# Designing a minibinder against a GTA-gp10 family protein

The target is a GTA-gp10 family protein from Rhizobiaceae, or possibly one domain of it.

Target sequence: MSNSVRGIVTREINGERYEFRLAANEWCELEAEFGQTTGEILQQFSAEGEAGKFNMSRVRSLFRAALLRGQPSVTSQEAGDLISEIGIPAAGALIVDVVKASMPQQEDGGAGKPKAAGTKAPRR

Starting binder sequence: SSEIFEEAKELYREIRRKIRRRERRGENPIRYLILRFLAGFVIMQLAQFEGSGNEEEIRRFIEWLREMLNQ

Computed backbone of the complex, before any changes:
Amino acid sequence: MSNSVRGIVTREINGERYEFRLAANEWCELEAEFGQTTGEILQQFSAEGEAGKFNMSRVRSLFRAALLRGQPSVTSQEAGDLISEIGIPAAGALIVDVVKASMPQQEDGGAGKPKAAGTKAPRR
Amino acid sequence: SSEIFEEAKELYREIRRKIRRRERRGENPIRYLILRFLAGFVIMQLAQFEGSGNEEEIRRFIEWLREMLNQ
Repeated sequence: MSNSVRGIVTREINGERYEFRLAANEWCELEAEFGQTTGEILQQFSAEGEAGKFNMSRVRSLFRAALLRGQPSVTSQEAGDLISEIGIPAAGALIVDVVKASMPQQEDGGAGKPKAAGTKAPRR
Repeated sequence: SSEIFEEAKELYREIRRKIRRRERRGENPIRYLILRFLAGFVIMQLAQFEGSGNEEEIRRFIEWLREMLNQ
């Protein structure tokens, strides 16, 4: 299970290693592309998903944005080719993992701030 | 199955209700917007690939969403 403090998810696709992240910079890129705020973008994806609708163009844009930090030159066509390589269900699951990794409250190791004692390797 | 599909939709509606409450209070609901986005993706995957997806993995994800929602 991918679990990153930096919010990066790594996957090997067809023998190549790819890094995925959806942090502030990537959301800014999507805001510029869609002409919407992050909240509006999230709302639209949510509504599409609840309706069971498939919007490949918007999914591809999200997938490409997640690739930009690790692969700064990735194009929309290359992102689409990767989605085709792994399949839409796997692409969706990957986006889910990336978004989960971006949420700050993941670790259940104690749930609180670190104590004064150094951070033992496994925090609760 | 249709049972997991209904569970995902109920979760989506529950998150939507929490968003509405926070918006009425003038609070920033961004965390819940993210959770609803994730729930919507589950619904989309089930609708597009009913009967063919990894149902066990989807159930674990729904459980995770409920845990995050109740924090």

The site spans two helical stretches of the target, Thr38 to Glu50 and Ile88 to Lys100, along with nearby loops. The binder has 71 residues and three helices, with helix 2 making most of the starting contacts.

All structures and effects on binding here are computed from a model of the interface, not measured. Each variant is built from, and compared with, the working design, meaning the best design so far.

## 1. Arg36→Leu

Q: What does Arg36→Leu do in the binder's helix 2?

A: The variant is predicted to bind more tightly and becomes the working design. Both side chains rest against target Ser46, but Leu36 adds a backbone hydrogen bond to it, and binder Lys9 gains a salt bridge with target Glu50. A compact, uncharged side chain may let the helix settle better.

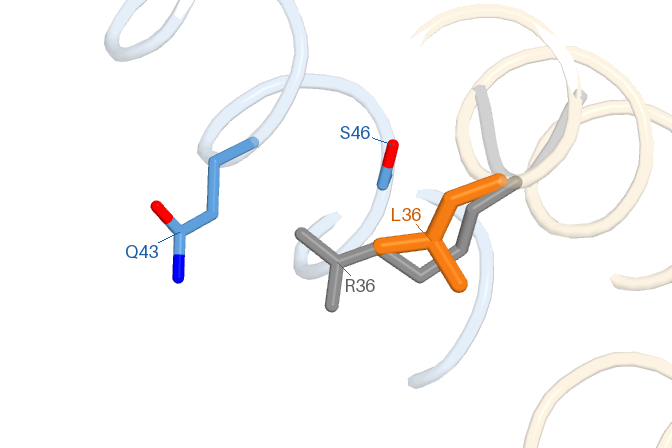
Arg36→Leu near target Gln43 and Ser46, with the old side chain in gray, the new one in orange and target residues in blue. Dashes in these pictures mark polar contacts in a single prediction; the text follows the consensus of the predictions, so the two can differ.

## 2. Lys9→Arg

Q: How does Lys9→Arg, in the binder's helix 1, affect binding?

A: Predicted binding is about the same, so Lys9 stays. The lysine forms a salt bridge with target Glu50 and a hydrogen bond to its backbone, whereas arginine finds no lasting partner. These lysine contacts therefore seem to contribute little.

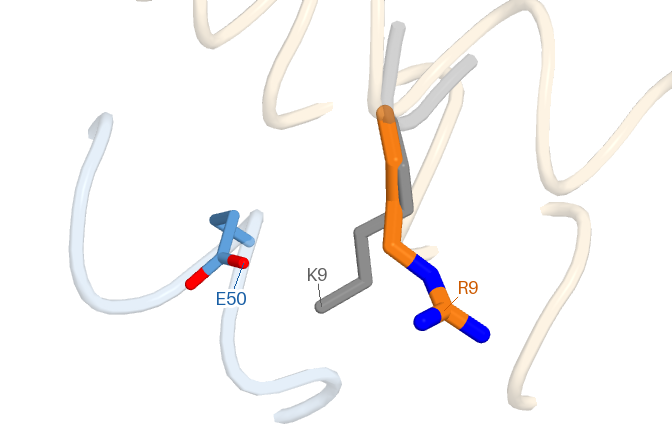
Lys9→Arg beside target Glu50.

## 3. Tyr12→Phe

Q: What happens when Tyr12→Phe removes a hydroxyl from the binder's helix 1?

A: This variant is predicted to bind more tightly and is carried forward. The ring still lies against target Ser46 and Glu50 but loses its hydrogen bond to the Ser46 backbone. Binder Arg16 replaces Lys9 as the salt-bridge partner of Glu50. The hydroxyl's bond may not have repaid the cost of shedding water.

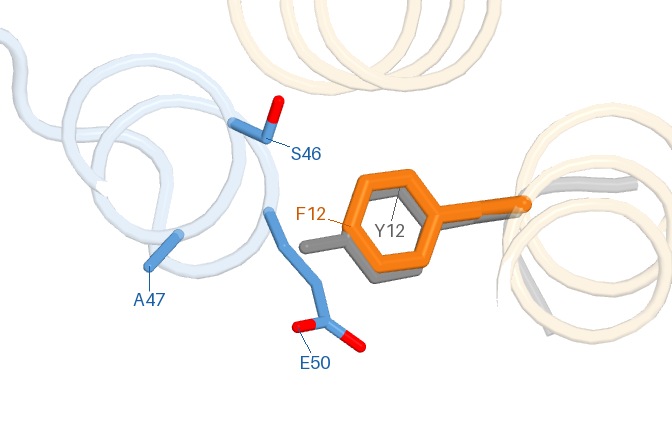
Tyr12→Phe with target Ser46, Ala47 and Glu50.

## 4. Met44→Leu/Phe49→Val

Q: How does the binder fare with Met44→Leu/Phe49→Val, in helix 2 and the following loop?

A: It is predicted to bind far more weakly, and neither substitution is kept. Leu44 still touches target Gly52 and Phe54 but loses methionine's packing and backbone hydrogen bond with target Gly49. Val49 gives up the ring's contact with target Pro89. Both side chains have less reach, and either could be responsible.

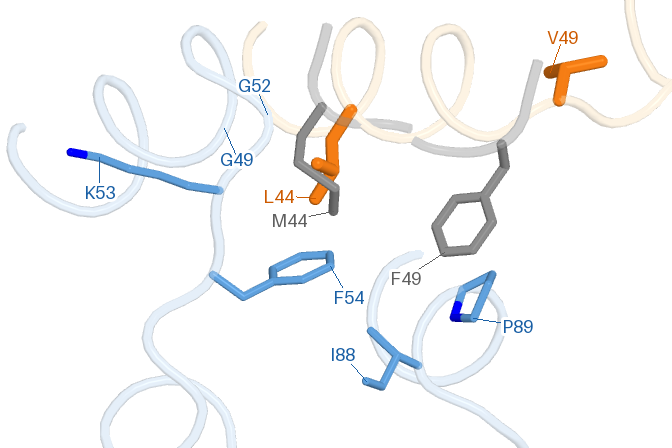
Met44→Leu/Phe49→Val among target Gly49, Gly52, Phe54, Ile88 and Pro89.

## 5. Phe37→Trp/Phe49→Val

Q: What about Phe37→Trp/Phe49→Val, pairing that loop substitution with another in the binder's helix 2?

A: This pair is also predicted to bind far more weakly and is dropped. Trp37 keeps the contacts with target Leu42, Phe45, Leu62, Ile95 and Val99 and the backbone hydrogen bond to Ser46, and adds target Trp27. Binder Ile34 also reaches Leu42, but Val49 again loses target Pro89. The shared valine is a plausible cause, though it is never tested alone and tryptophan could also crowd its pocket.

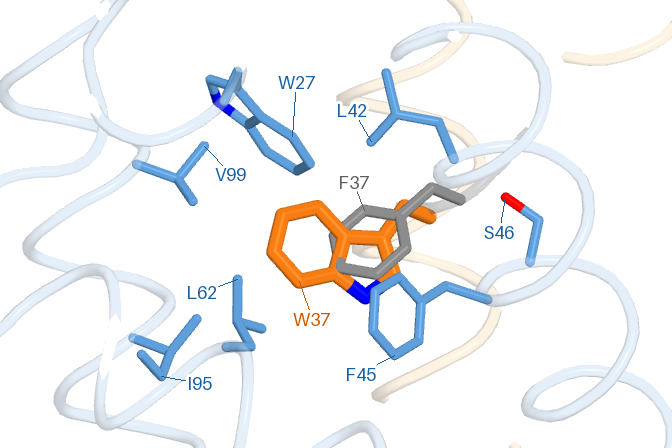
Phe37→Trp amid target Trp27, Leu42, Phe45, Leu62, Ile95 and Val99.

## 6. Glu23→Arg/Gly40→Ser

Q: What follows from Glu23→Arg/Gly40→Ser, in the binder's helices 1 and 2?

A: The variant is predicted to bind more tightly, and both substitutions join the working design. Glu23 has no stable partner, whereas Arg23 hydrogen-bonds to target Gln43. Gly40 only grazes target Ser46, Gly49 and Glu50, while Ser40 sits against the first two. The new bond, a better-filled gap or both could account for the gain.

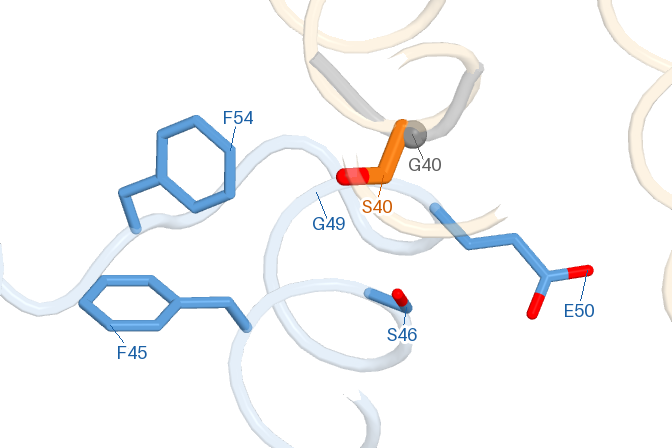
Gly40→Ser near target Ser46, Gly49 and Glu50, with the old binder superimposed on the new pose.

## 7. Trp64→Glu/Gln71→Asn

Q: What is the effect of Trp64→Glu/Gln71→Asn, in the binder's helix 3 and tail?

A: The binder is predicted to bind more weakly, so the pair is set aside. Glu64 trades tryptophan's packing against target Lys100 for a salt bridge, and Asn71 loses contact with target Gly109. Binder Leu33 gains target Gln43, while binder Met68 leaves target Gln105. A salt bridge competing with water may be worth less than a broad ring against the lysine.

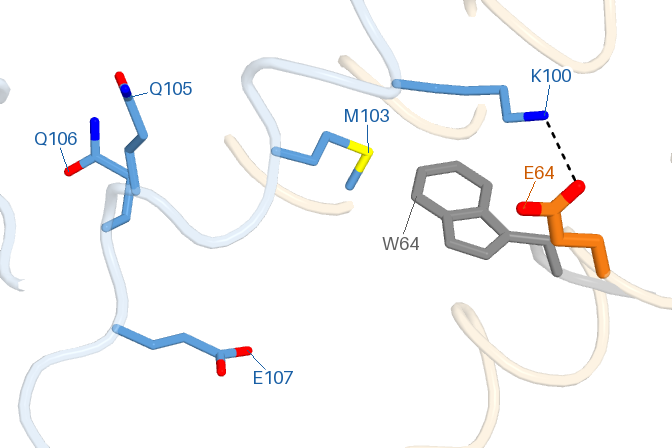
Trp64→Glu with target Lys100, Met103 and Gln105.

## 8. Phe41→Trp

Q: Does enlarging a ring in the binder's helix 2 with Phe41→Trp matter?

A: Predicted binding hardly changes, and Phe41 is retained. Either ring touches target Phe54, Gly92 and Val96, although binder Met68 loses target Gln105. The extra bulk appears tolerated but reaches no new partner.

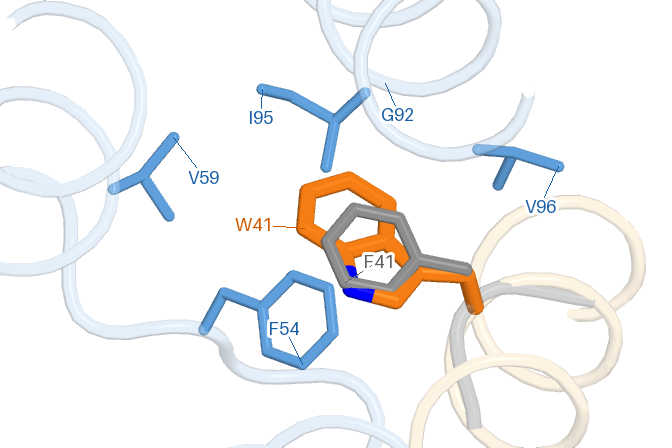
Phe41→Trp among target Phe54, Val59, Gly92, Ile95 and Val96.

## 9. Gln45→Arg

Q: What comes of adding a positive charge to the binder's helix 2 with Gln45→Arg?

A: The variant is predicted to bind about as well and is not adopted. Neither side chain engages the target consistently, so the charge seems to go unused. Binder Leu33 picks up target Gln43, and binder Met68 parts from target Gln105.

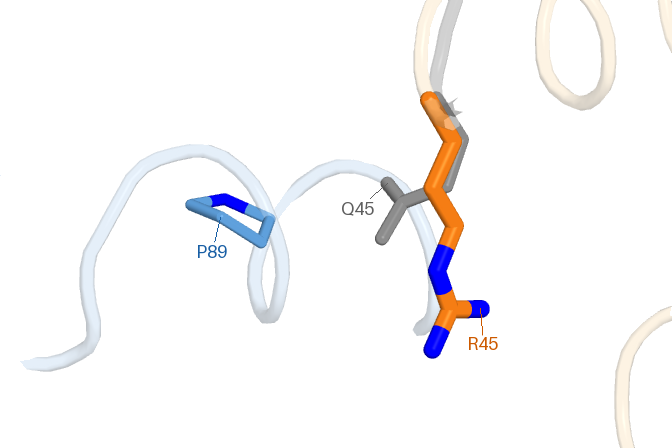
Gln45→Arg near target Pro89.

## 10. Trp64→Gln

Q: How does Trp64→Gln fare in the binder's helix 3?

A: This variant is predicted to bind more weakly, so Trp64 stays. Glutamine still touches target Lys100 and adds a hydrogen bond to it, while binder Met68 loses target Gln105. Because that loss also occurs in neutral variants, the missing aromatic surface is the likelier explanation.

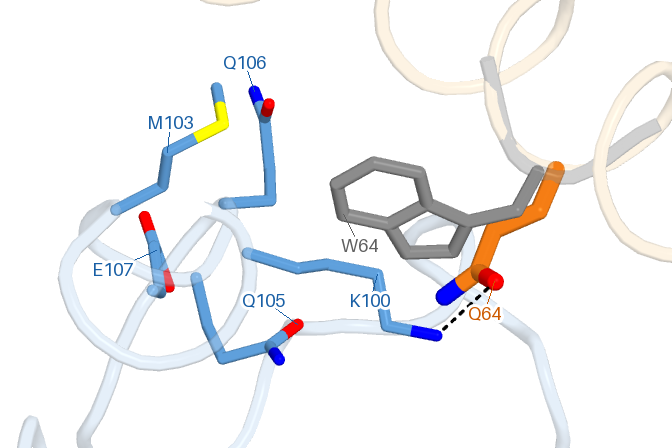
Trp64→Gln with target Lys100, Met103 and Gln105.

## 11. Ile34→Leu/Gln45→Phe

Q: What does Ile34→Leu/Gln45→Phe do in the binder's helix 2?

A: Predicted binding stays level, and the working design is unchanged. Leu34 keeps isoleucine's contact with target Met103 and adds target Leu42, while binder position 45 remains without a steady partner. Binder Leu33 gains target Gln43, and binder Met68 loses target Gln105. Added contacts need not bring a net benefit.

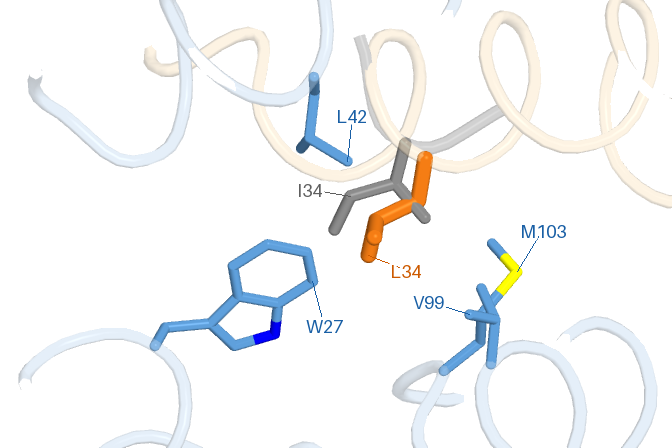
Ile34→Leu with target Trp27, Leu42, Val99 and Met103.

## 12. Leu38→Asp

Q: How does the binder respond to Leu38→Asp in helix 2?

A: It is predicted to bind far more weakly, and Leu38 is kept. Leucine lies against target Val96 and Val99, but aspartate reaches only Val96. The binder shifts, and its Leu35, Met44 and Phe61 lose target Met103, Gly52 and Lys100, respectively. Placing a charge against nonpolar valines is probably costly enough to unsettle the wider interface.

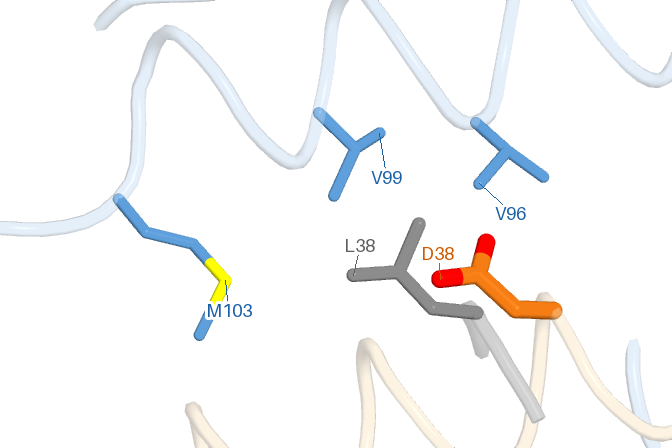
Leu38→Asp beside target Val96, Val99 and Met103.

## 13. Gln71→Asn

Q: What does Gln71→Asn do by itself at the binder's C-terminus?

A: Predicted binding is essentially unchanged, and Gln71 remains. The shorter side chain loses target Gly109, and binder Met68 loses target Gln105, at little apparent cost. This points to Trp64→Glu as the harmful substitution in variant 7.

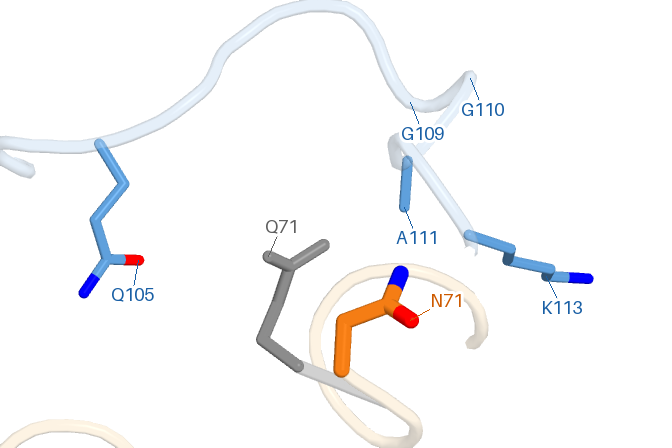
Gln71→Asn near target Gln105, Gly109 and Lys113.

## 14. Asn70→Gln

Q: Does Asn70→Gln, in the binder's helix 3, alter binding?

A: The prediction is much the same, so the substitution is left out. Neither amide holds a contact with the target, which may explain the indifference. Binder Met68 again separates from target Gln105.

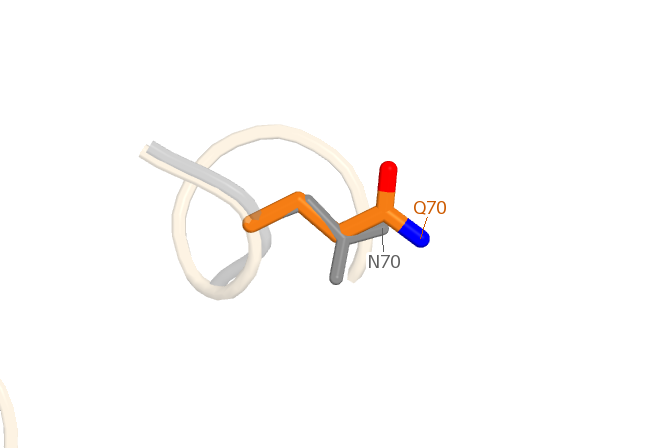
Asn70→Gln, with the old binder superimposed on the new pose and no target residue near enough to draw.

## 15. Met44→Phe/Gln48→Asn

Q: What results from Met44→Phe/Gln48→Asn in the binder's helix 2?

A: The variant is predicted to bind more tightly and becomes the working design. Phe44 keeps methionine's contacts with target Gly52 and Phe54 and extends to Lys53 and Ile88. Asn48 preserves the hydrogen bond to the Gly52 backbone but no longer packs there. Binder Gln45 gains a hydrogen bond to the backbone of target Pro89, while binder Met68 loses target Gln105. The ring's wider coverage is a plausible reason, but neither substitution is tested alone.

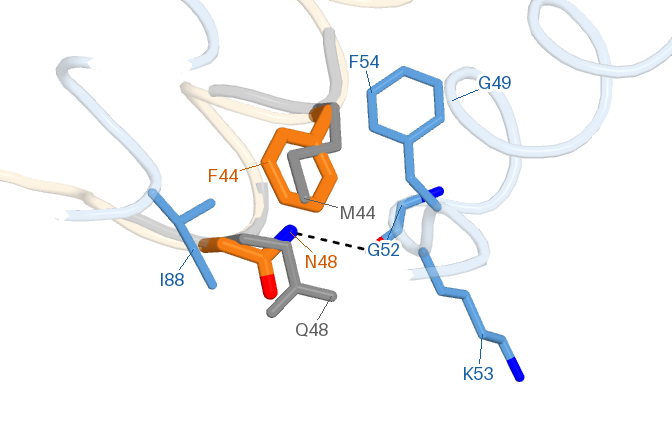
Met44→Phe/Gln48→Asn with target Gly49, Gly52, Lys53, Phe54 and Ile88.

## 16. Phe41→Val

Q: What is the effect of Phe41→Val in the binder's helix 2?

A: The binder is predicted to bind more tightly, and the substitution is kept. Valine touches the same target residues as the ring, Phe54, Gly92 and Val96, so the contacts do not explain the gain. Tryptophan is neutral here in variant 8, which argues against a simple size rule. Valine may just fit better alongside the binder's new Phe44.

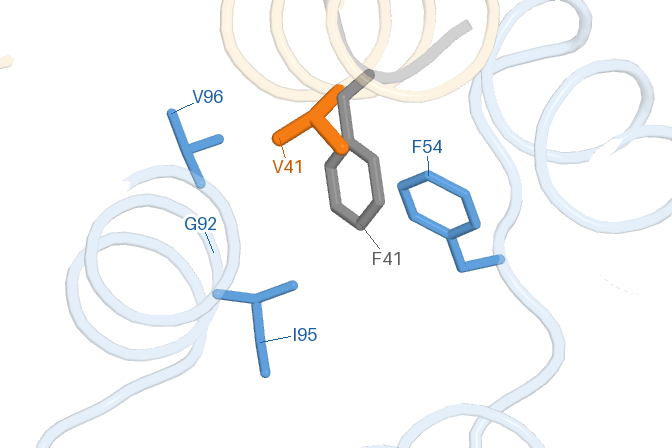
Phe41→Val among target Phe54, Gly92, Ile95 and Val96.

## The resulting design

Variant 16 is the best overall, carrying Tyr12→Phe/Glu23→Arg/Arg36→Leu/Gly40→Ser/Phe41→Val/Met44→Phe/Gln48→Asn. It is predicted to bind far more tightly than the starting binder, and its interface is modelled with confidence.

Final binder sequence: SSEIFEEAKELFREIRRKIRRRRRRGENPIRYLILLFLASVVIFQLANFEGSGNEEEIRRFIEWLREMLNQ

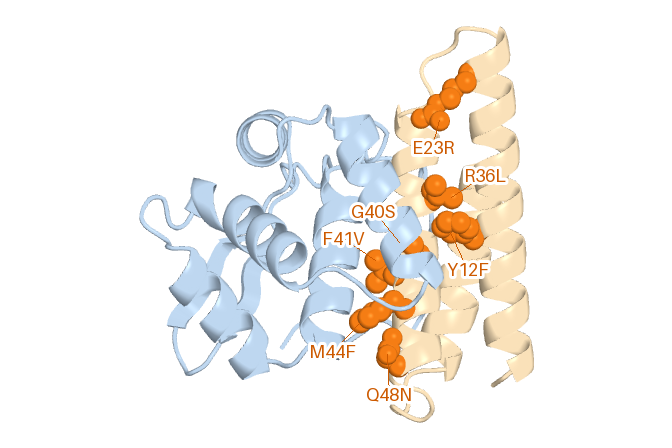
The final complex, with the target in pale blue, the binder in pale orange and side chains that differ from the start as orange spheres.

## What this target wants from a binder

The predictions favor a largely nonpolar face on the binder's helix 2. Binder Phe37 sits among target Leu42, Phe45, Phe54 and Ile95, and binder Leu38 covers target Val96 and Val99. Leucine is preferred to arginine at binder position 36, and valine to phenylalanine at 41. Binder Phe44 and Asn48, favored as a pair, engage the target loop around Gly52.

On the flanks, the predictions favor aromatic rings: binder Phe12 against target Ser46 and Glu50, binder Trp64 against target Lys100, and probably binder Phe49 against target Ile88 and Pro89. Binder Arg23 and Ser40 are favored together, one a long hydrogen-bond donor reaching target Gln43 and the other a small side chain against target Ser46 and Gly49.

The predictions argue against a negative charge at binder position 38, against trading Trp64 for a polar bond, and against Val49 in either combination tried. The substitutions tried at binder positions 9, 34, 45, 70 and 71 offer little. Overall, they favor well-fitted nonpolar packing, with polar bonds added around it.